A leucine on a surface loop sits at the centre of this binding site, with antibody side chains from both chains gathered around it. It belongs to an inhibitor I9 domain-containing protein from Sordariomycetes, and the binder is an antibody Fv, followed here through a ranked series of variants. Every structure is a prediction, and every verdict on binding is inferred from those structures rather than measured.

The target sequence: MPTYIVTCKDDASPEQVESAKQHAKDQGGKITHEYSLIKGFAVEYPSDAVQTLESHEHVKAVEADQEVRTQ

The starting Fv: VH: QVQLQQSGPRLVRPSQTLSLTCAISGDSVKRLLTLWSWIRQSPSRGLEWLGRTWYVGQWSNDYAVSVKSRITVNPDTSRNQFTLQLNSVTPEDTALYYCARELLDEDAGPTIFDYWGQGTLVTVSS VL: QSALTQPASVSGSPGQSITISCTGTSSDVEISDYVSWYQQHPDKAPKVLLYEVSKRASGVSSRFSGSKSGNTASLTISGLQAEDQADYHCSSLGSNREEVFGGGTKLTVL

Structure prediction before any mutation:
């Protein structure tokens, strides 16, 4: 499964960020990192289901993590 | 190797807009998990973080509360740079301005400013 | 008020060890695992020395070490050398996602 970087909306509460993470886990995703600065997380996630992350009400953006791994 | 090169005017009159540019080489302004910040330094306030921009699917910004009503930080992906605009300046905005790269730690900790521009001393005076 | 408190100056002789403190002033500026230290020589940009309290940035001498106890982080420089004469700044991430810096400490090497 590819890795994606997910950022939550600026007004998301800690509970709403947790809801987005739980949604990703319920869809078969595996949380690999959590970021305090940007209200976000990294998740290994089925590429054919990425729209379910992008459409989540507390998610601002989803991006593939391939560029970060080269470091 | 990453280098940050600053440019912009060094003298700005009160009530006008201070504008500075930070050109990036050896990295991309759109690099994931990388943030691009402006920090200033004055004798009375020391180092003061002003704001940042970063890209994950879309551009985002954070601004220090003390300047939030007057500041804008904009990326320019075509020129691989980012800018500071600070409106309605007063003599209190006189400072040495730095741009810096801010890395996000993968273990979710706060990041570090690992590359800094050369600094631009901006004087706000009539 | 959300600033981190550092001593204004410290001094030491070559070969000695010195310690610079960085203390949070409120619950919003607690010293945590996310403290960084920067060295700044005259007319130069700051250079990162330590991050996450005690991790050394690439190329930084093991003479620089960091620790935290309670609400105070410390930078220790052992085997003090003339080129260590500089300003030293601590920083931490505040509760509102702002980076917060200490007031800086001028180190004089006699």
């Amino acid at each position: 499964m590819p890795t994606y970087i997910v950022t939550c909306k600026d007004d998301a509460s800690p509970e709403q960020v947790e809801s987005a993470k739980q949604h990703a886990k319920d869809q078969g995703g595996k949380i690999t990192h959590e970021y305090s600065l940007i209200k976000g997380f990294a998740v290994e996630y089925p590429s054919d289901a990425v729209q379910t992350l992008e459409s989540h009400e507390h998610v601002k953006a989803v991006e593939a993590d391939q560029e970060v791994r080269t470091q | 190797q990453v280098q940050l090169q600053q440019s912009g005017p060094r003298l700005v009159r009160p009530s006008q807009t201070l504008s500075l540019t930070c050109a990036i080489s050896g990295d991309s302004v759109k690099r994931l998990l990388t943030l691009w910040s402006w920090i200033r330094q004055s004798p009375s306030r020391g180092l003061e973080w002003l704001g940042r921009t970063w890209y994950v699917g879309q551009w985002s910004n954070d601004y220090a509360v003390s300047v939030k009503s007057r500041i804008t930080v904009n990326p320019d992906t075509s020129r691989n740079q980012f800018t500071l605009q600070l409106n309605s300046v007063t003599p209190e905005d006189t400072a040495l301005y730095y741009c810096a790269r801010e890395l996000l730690d993968e273990d979710a900790g706060p990041t570090i400013f690992d590359y800094w521009g050369q600094g631009t001393l901006v004087t706000v005076s009539s | 008020q959300s600033a981190l408190t550092q001593p204004a100056s410290v001094s030491g002789s070559p070969g000695q060890s010195i310690t610079i403190s960085c203390t949070g002033t409120s619950s919003d500026v607690e010293i945590s695992d996310y403290v960084s230290w920067y060295q700044q020589h005259p007319d130069k940009a700051p250079k990162v020395l330590l991050y996450e309290v005690s991790k050394r940035a690439s190329g930084v001498s093991s003479r620089f070490s960091g620790s935290k106890s309670g609400n105070t982080a410390s930078l220790t420089i052992s085997g003090l050398q003339a080129e260590d004469q500089a300003d030293y700044h601590c920083s931490s991430l505040g509760s509102n996602r702002e980076e917060v810096f200490g007031g800086g400490t001028k180190l004089t090497v006699l």

Numbering runs sequentially along each chain rather than by an antibody scheme. Antibody residues are labelled VH or VL, and the rest are the target's.

That leucine is L37, in a loop running from S36 to K39. At the start it lies against VH L35, VH R52, VH L104 and VL L93, while VH W54 covers its neighbour I38. The site continues across strands bearing I5, Y35, K60 and E63, met mainly by CDR-H1 and CDR-H2. Each variant is built on, and compared with, the baseline: the best design up to that point.

The first variant pairs VH R31S with VL R97M, and predicted binding is about the same. In CDR-H1, an arginine that grazes T70 becomes a serine that hydrogen bonds to R69. In CDR-L3, methionine removes a positive charge near K39 and rests against S36 and L37. Both look chemically sensible, yet together they bring no clear gain, so the starting design remains the baseline.

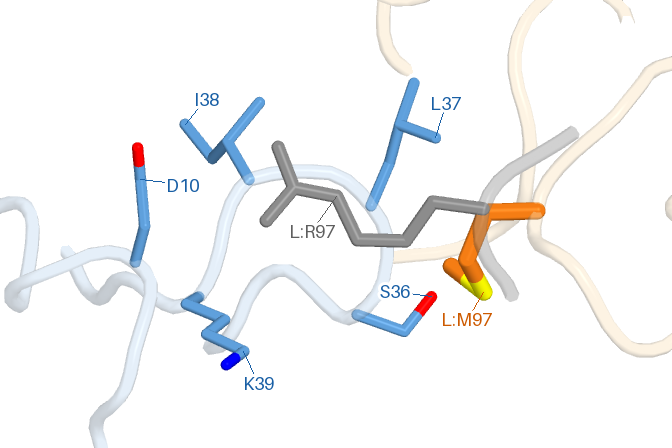
VL R97M, with the old side chain in gray, the new one in orange, and target residues D10 and S36 to K39 in blue. Dashes in these pictures mark polar contacts in a single prediction; a bond that most other predictions lack is treated as absent in the text.

VH E102I, in CDR-H3, is predicted to stabilize the complex. The glutamate only brushes L37, whereas isoleucine packs against it, and a hydrocarbon is probably a better neighbour for leucine than a carboxylate that needs water. Nearby contacts rearrange too: VH R52 gains a hydrogen bond to the L37 backbone and the VH G109 backbone gains one to S36, while VH A108 loses contacts with E34, Y35 and S36. This variant becomes the baseline.

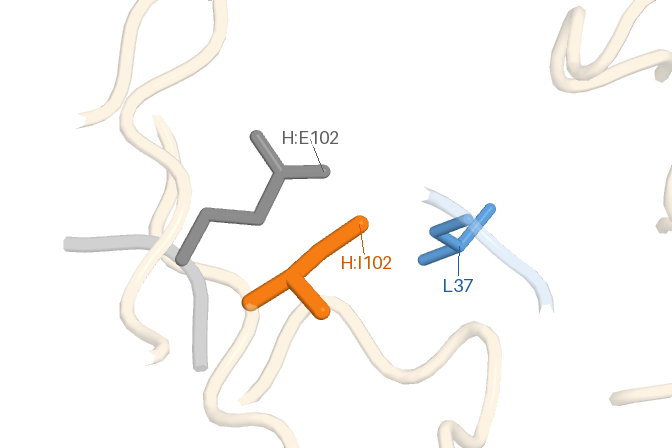
VH E102I beside target L37.

Combining VH L104W with VL Y34S gives a much poorer predicted binder. The CDR-H3 leucine covers L37 and I38, but tryptophan lies against Y35 instead. In CDR-L1, serine gives up the tyrosine's contact with S36. VH I102 also comes away from L37, and hydrogen bonds to the loop disappear. A looser hold on the whole loop is the likely cause, though the blame cannot be divided between the changes. Neither is kept.

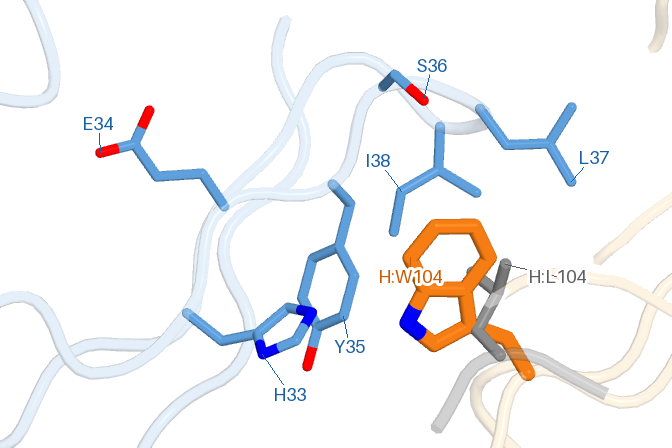
VH L104W with the target stretch from H33 to I38.

With VH L35D, the Fv is expected to be a far weaker binder. This CDR-H1 leucine touches both L37 and I38 in the baseline. The variant cannot be placed reliably on the target, so its contacts are unknown, but burying a negative charge against those nonpolar side chains would plausibly be costly.

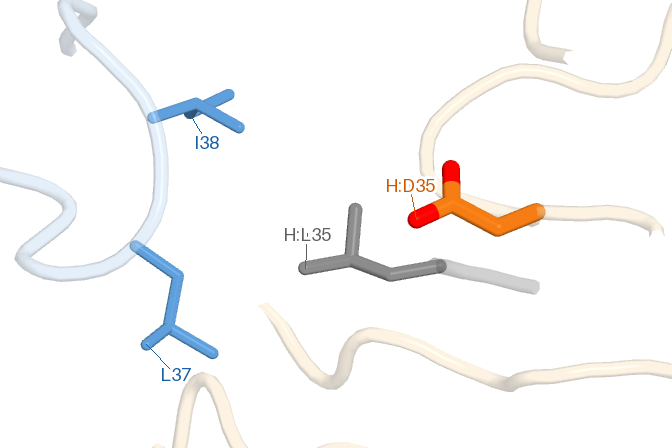
VH L35D near target L37 and I38.

VH L33I and VH D105I together are predicted to destabilize the complex. VH I33 still reaches I5 but loses the leucine's contact with Y35, and VH I105 finds no lasting partner where the aspartate skims Y35. The Fv also shifts on the target. Isoleucine branches closer to the backbone than leucine and may fit less well between I5 and Y35, although either change could be responsible. Both are dropped.

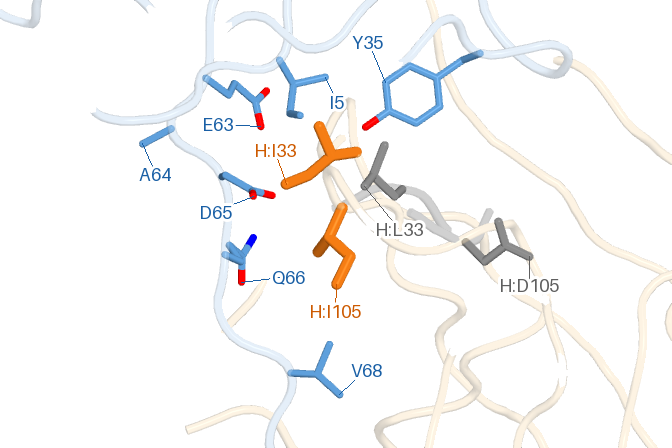
VH L33I and VH D105I among target residues including I5, Y35 and E63.

VH A108I leaves predicted binding essentially unchanged. The alanine in CDR-H3 now only glances off H33, and the larger isoleucine makes no persistent contact. The hydrogen bond from VH G109 to S36 is lost at little apparent cost. Extra hydrophobic surface seems to offer nothing without a partner, and the baseline stands.

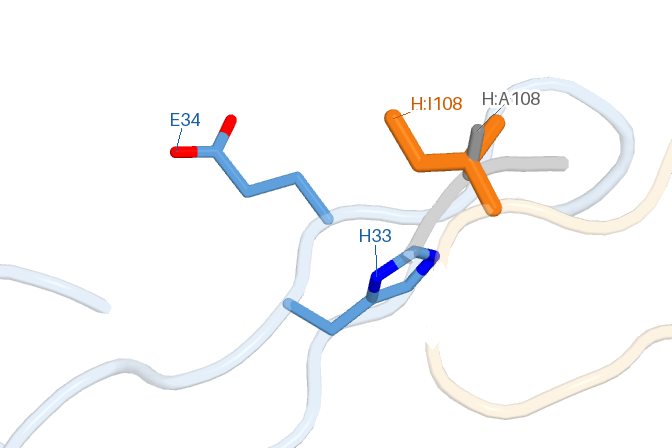
VH A108I with target H33 and E34.

The next variant joins VH L35D to VH S60L and is predicted to destabilize the complex severely. In the baseline, VH L35 sits against L37 and I38, and VH S60 in CDR-H2 hydrogen bonds to K60. Again no trustworthy bound arrangement emerges. The aspartate does similar damage alone, so this discarded pair says little about leucine at VH position 60.

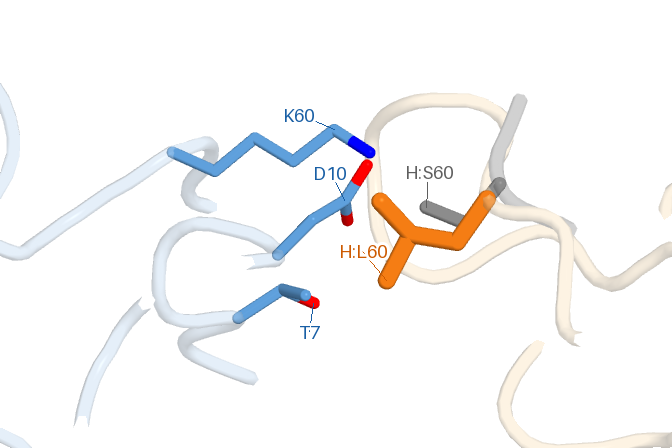
VH S60L, with the variant laid onto the baseline's pose, near target T7, D10 and K60.

VH Y55F plus VH A108R is neither a better nor a poorer predicted binder. The CDR-H2 ring stays at the fringe of E63 with or without its hydroxyl, and the arginine finds nothing to hold. Backbone hydrogen bonds from VH E106 to H33 and from VH G109 to S36 drop out. Both changed side chains appear peripheral, and neither change is carried forward.

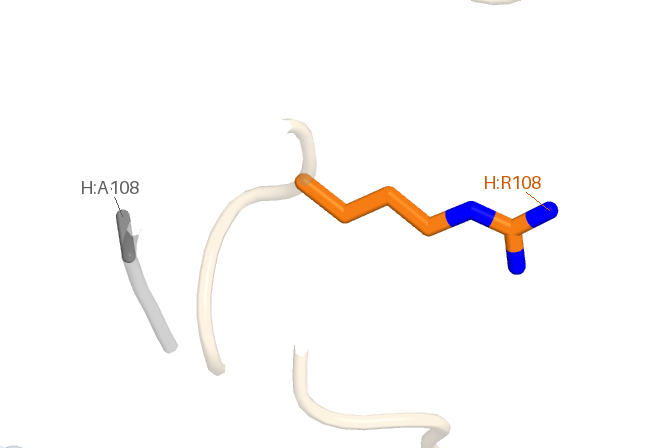
VH A108R, with the old binder laid onto the new pose and no target residue close enough to draw.

Shortening two leucines, through VH L33V and VH L104V, yields a poorer predicted binder. VH V33 keeps I5 and Y35 and adds I38, but VH V104 only skims L37 and I38, which the leucine covers. A hydrogen bond to the L37 backbone passes from VH R52 to VL R97. Lost reach in CDR-H3 is the more obvious explanation, though it is not tested alone. Both leucines stay.

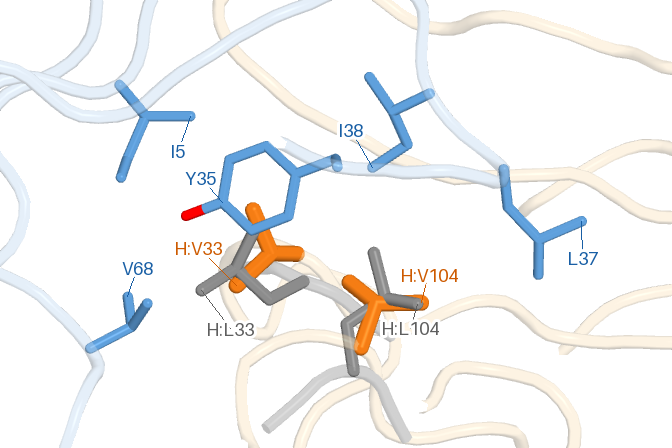
VH L33V and VH L104V with target I5, Y35, L37, I38 and V68.

VL R97L makes little difference to the predicted stability of the complex. In this baseline the arginine hydrogen bonds to the backbone of S36 and I38 and lies along I38 and K39. Leucine exchanges all that for contact with L37. The polar and nonpolar options may be worth about the same, and the arginine remains.

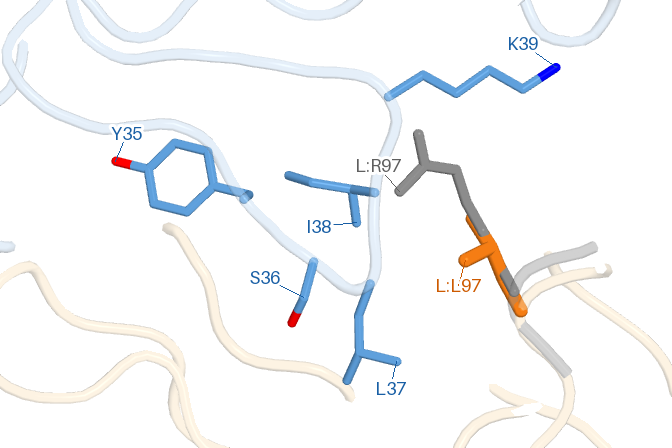
VL R97L alongside target Y35 to K39.

A variant carrying VH L35V and VH G57K is expected to be a stronger binder. Valine keeps the contact with L37 and lets go of I38. Lysine, in CDR-H2, makes the same backbone hydrogen bond to E63 as glycine. Elsewhere, VH R52, VH G109 and VL Y34 each lose an interaction with the target loop, so the contacts do not explain the gain. Lysine might stiffen CDR-H2 or complement the charge of E63 from a distance, or valine might simply fit better. Both changes enter the baseline.

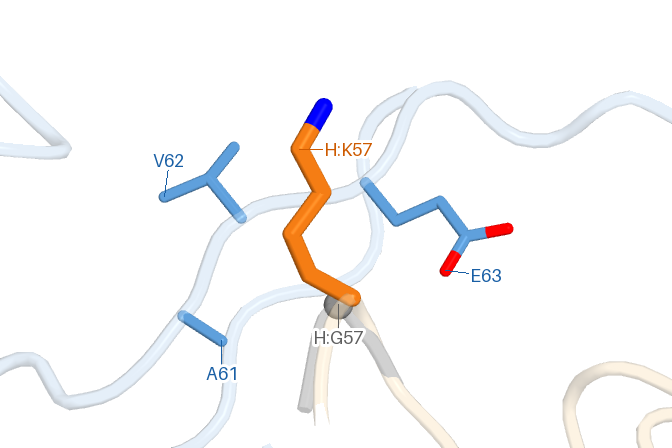
VH G57K next to target A61, V62 and E63.

VH I102T with VH A108E is predicted to destabilize the complex. Threonine still touches L37, while glutamate has no settled contact. VH L32 loses E63 and VH V56 loses T7, despite some gains around S36 and L37. Since other replacements of VH A108 are tolerated, the smaller, more polar side chain beside L37 is the likelier cause, though the new negative charge could contribute. The pair is set aside.

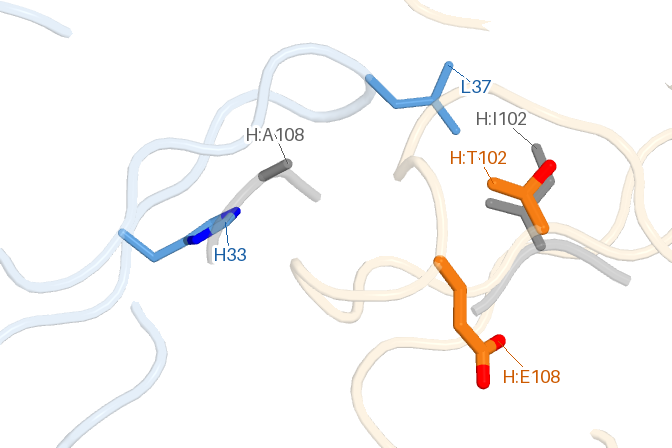
VH I102T and VH A108E with target H33 and L37.

Making VH Y55H and VL E99I produces a better predicted binder. Histidine, like tyrosine, hardly reaches E63. The clearer difference is in CDR-L3, where a glutamate with no regular partner becomes an isoleucine lying against L37, as VL L93 loses its own contact there. This resembles VH E102I and suggests the same preference for nonpolar neighbours, although the histidine may share the credit. Both changes are carried forward.

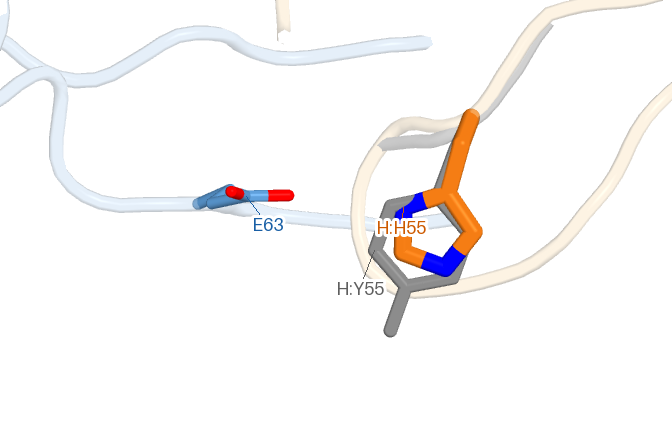
VH Y55H near target E63.

VH K57W and VH P110I together are expected to make a much weaker binder. Tryptophan preserves the backbone hydrogen bond to E63, but isoleucine only brushes S36 and L37, where the CDR-H3 proline rests firmly on L37. VH V56 loses T7 and VL R97 loses its bond to the L37 backbone, and new loop contacts, including VH L104 on L37, evidently do not compensate. Added bulk, the lost positive charge or an altered CDR-H3 shape could each matter. The baseline is unchanged.

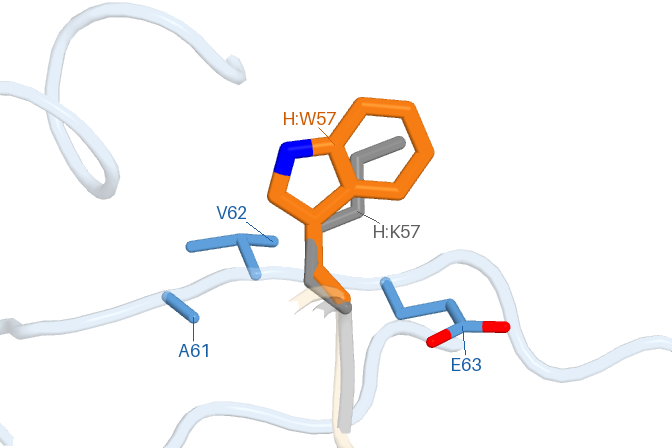
VH K57W beside target A61, V62 and E63.

On its own, VH S60Y gives a poorer predicted binder. Serine hydrogen bonds to K60, whereas tyrosine leans on T7 and K60 without that bond, and VH Q58 loses its contact with K60. A small polar group seems to suit this lysine better than a broad ring, so the serine stays.

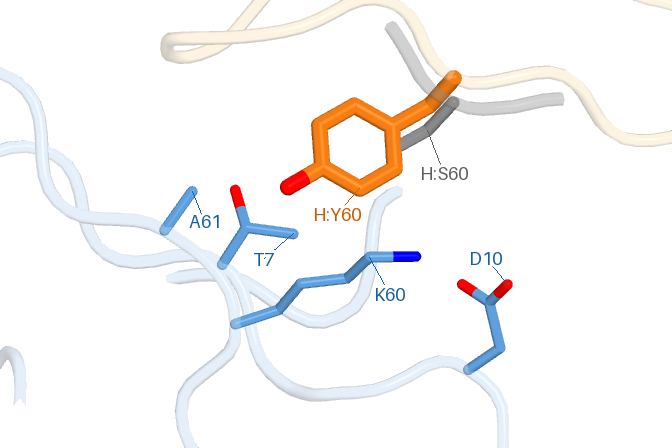
VH S60Y with target T7, D10, K60 and A61.

Predicted binding holds steady with VH D105P. The aspartate lies against R69 in the baseline, while proline only grazes Y35. The R69 contact therefore appears to contribute little, or proline's rigidity offsets its loss. The change is not adopted.

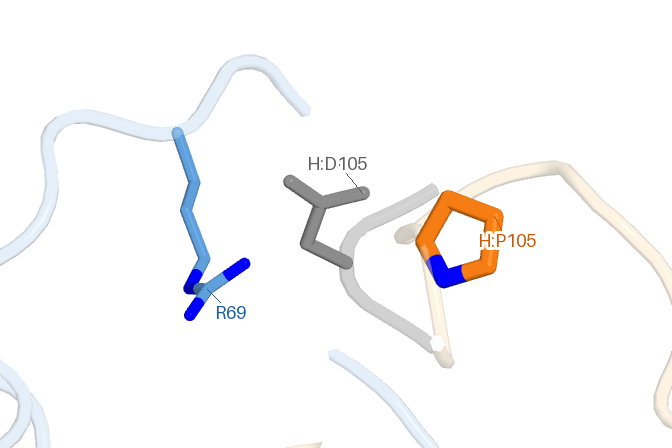
VH D105P near target R69.

VH L32R is predicted to destabilize the complex. The CDR-H1 leucine spans I5, E63 and D65. Arginine forms a salt bridge with D65 but gives up I5 and E63. A surface ion pair has to compete with water, and here it probably repays less than the lost packing, so the leucine is retained.

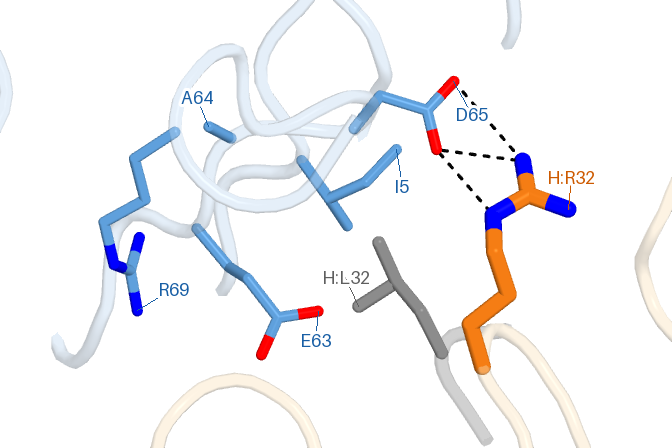
VH L32R among target I5, E63, A64, D65 and R69.

With VH P110Q, the Fv is expected to bind about as well as the baseline. Glutamine abandons the proline's contact with L37, but VH L104 moves onto L37 and VL Y34 picks up packing and a hydrogen bond with S36, which may compensate. Proline thus looks replaceable, and its removal alone is unlikely to explain the result for VH K57W with VH P110I. The baseline keeps it.

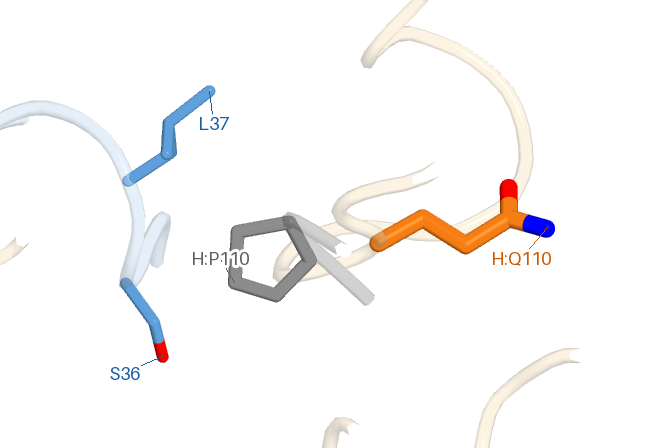
VH P110Q with target S36 and L37.

The best design of the series carries VH L35V, VH Y55H, VH G57K, VH E102I and VL E99I, and it is a far better predicted binder than the start, with a confidently modelled interface.

Its sequence: VH: QVQLQQSGPRLVRPSQTLSLTCAISGDSVKRLLTVWSWIRQSPSRGLEWLGRTWHVKQWSNDYAVSVKSRITVNPDTSRNQFTLQLNSVTPEDTALYYCARILLDEDAGPTIFDYWGQGTLVTVSS VL: QSALTQPASVSGSPGQSITISCTGTSSDVEISDYVSWYQQHPDKAPKVLLYEVSKRASGVSSRFSGSKSGNTASLTISGLQAEDQADYHCSSLGSNREIVFGGGTKLTVL

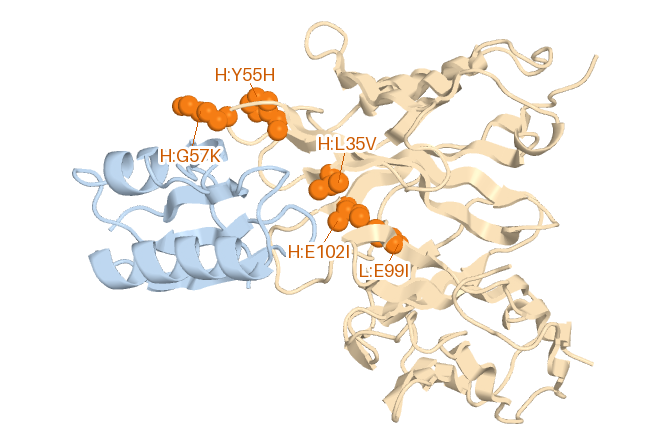
The whole final complex, with the target in pale blue, the binder in pale orange and side chains that differ from the start as orange spheres.

Above all, the predictions favor a largely nonpolar pocket around L37 and I38. That means aliphatic side chains at VH V35, VH I102 and VL I99, with VH W54 and VH L104 covering I38. Acidic residues are best kept out: aspartate at VH position 35 is heavily penalized, and both variants that turn a nearby glutamate into isoleucine improve. Size seems to matter too, since the variants with valine or tryptophan at VH position 104 fall behind, though each carries a second change.

Across the strands, the predictions favor VH L32 and VH L33 over I5, the latter also reaching Y35, and the small polar VH S60 beside K60. VH K57 holds E63 through its backbone, with the role of its side chain unresolved. VH positions 105 and 108 and VL position 97 appear more forgiving. The trades to avoid are giving up the packing of VH L32 for a salt bridge, giving up the hydrogen bond to K60 for aromatic bulk, and placing a negative charge against L37.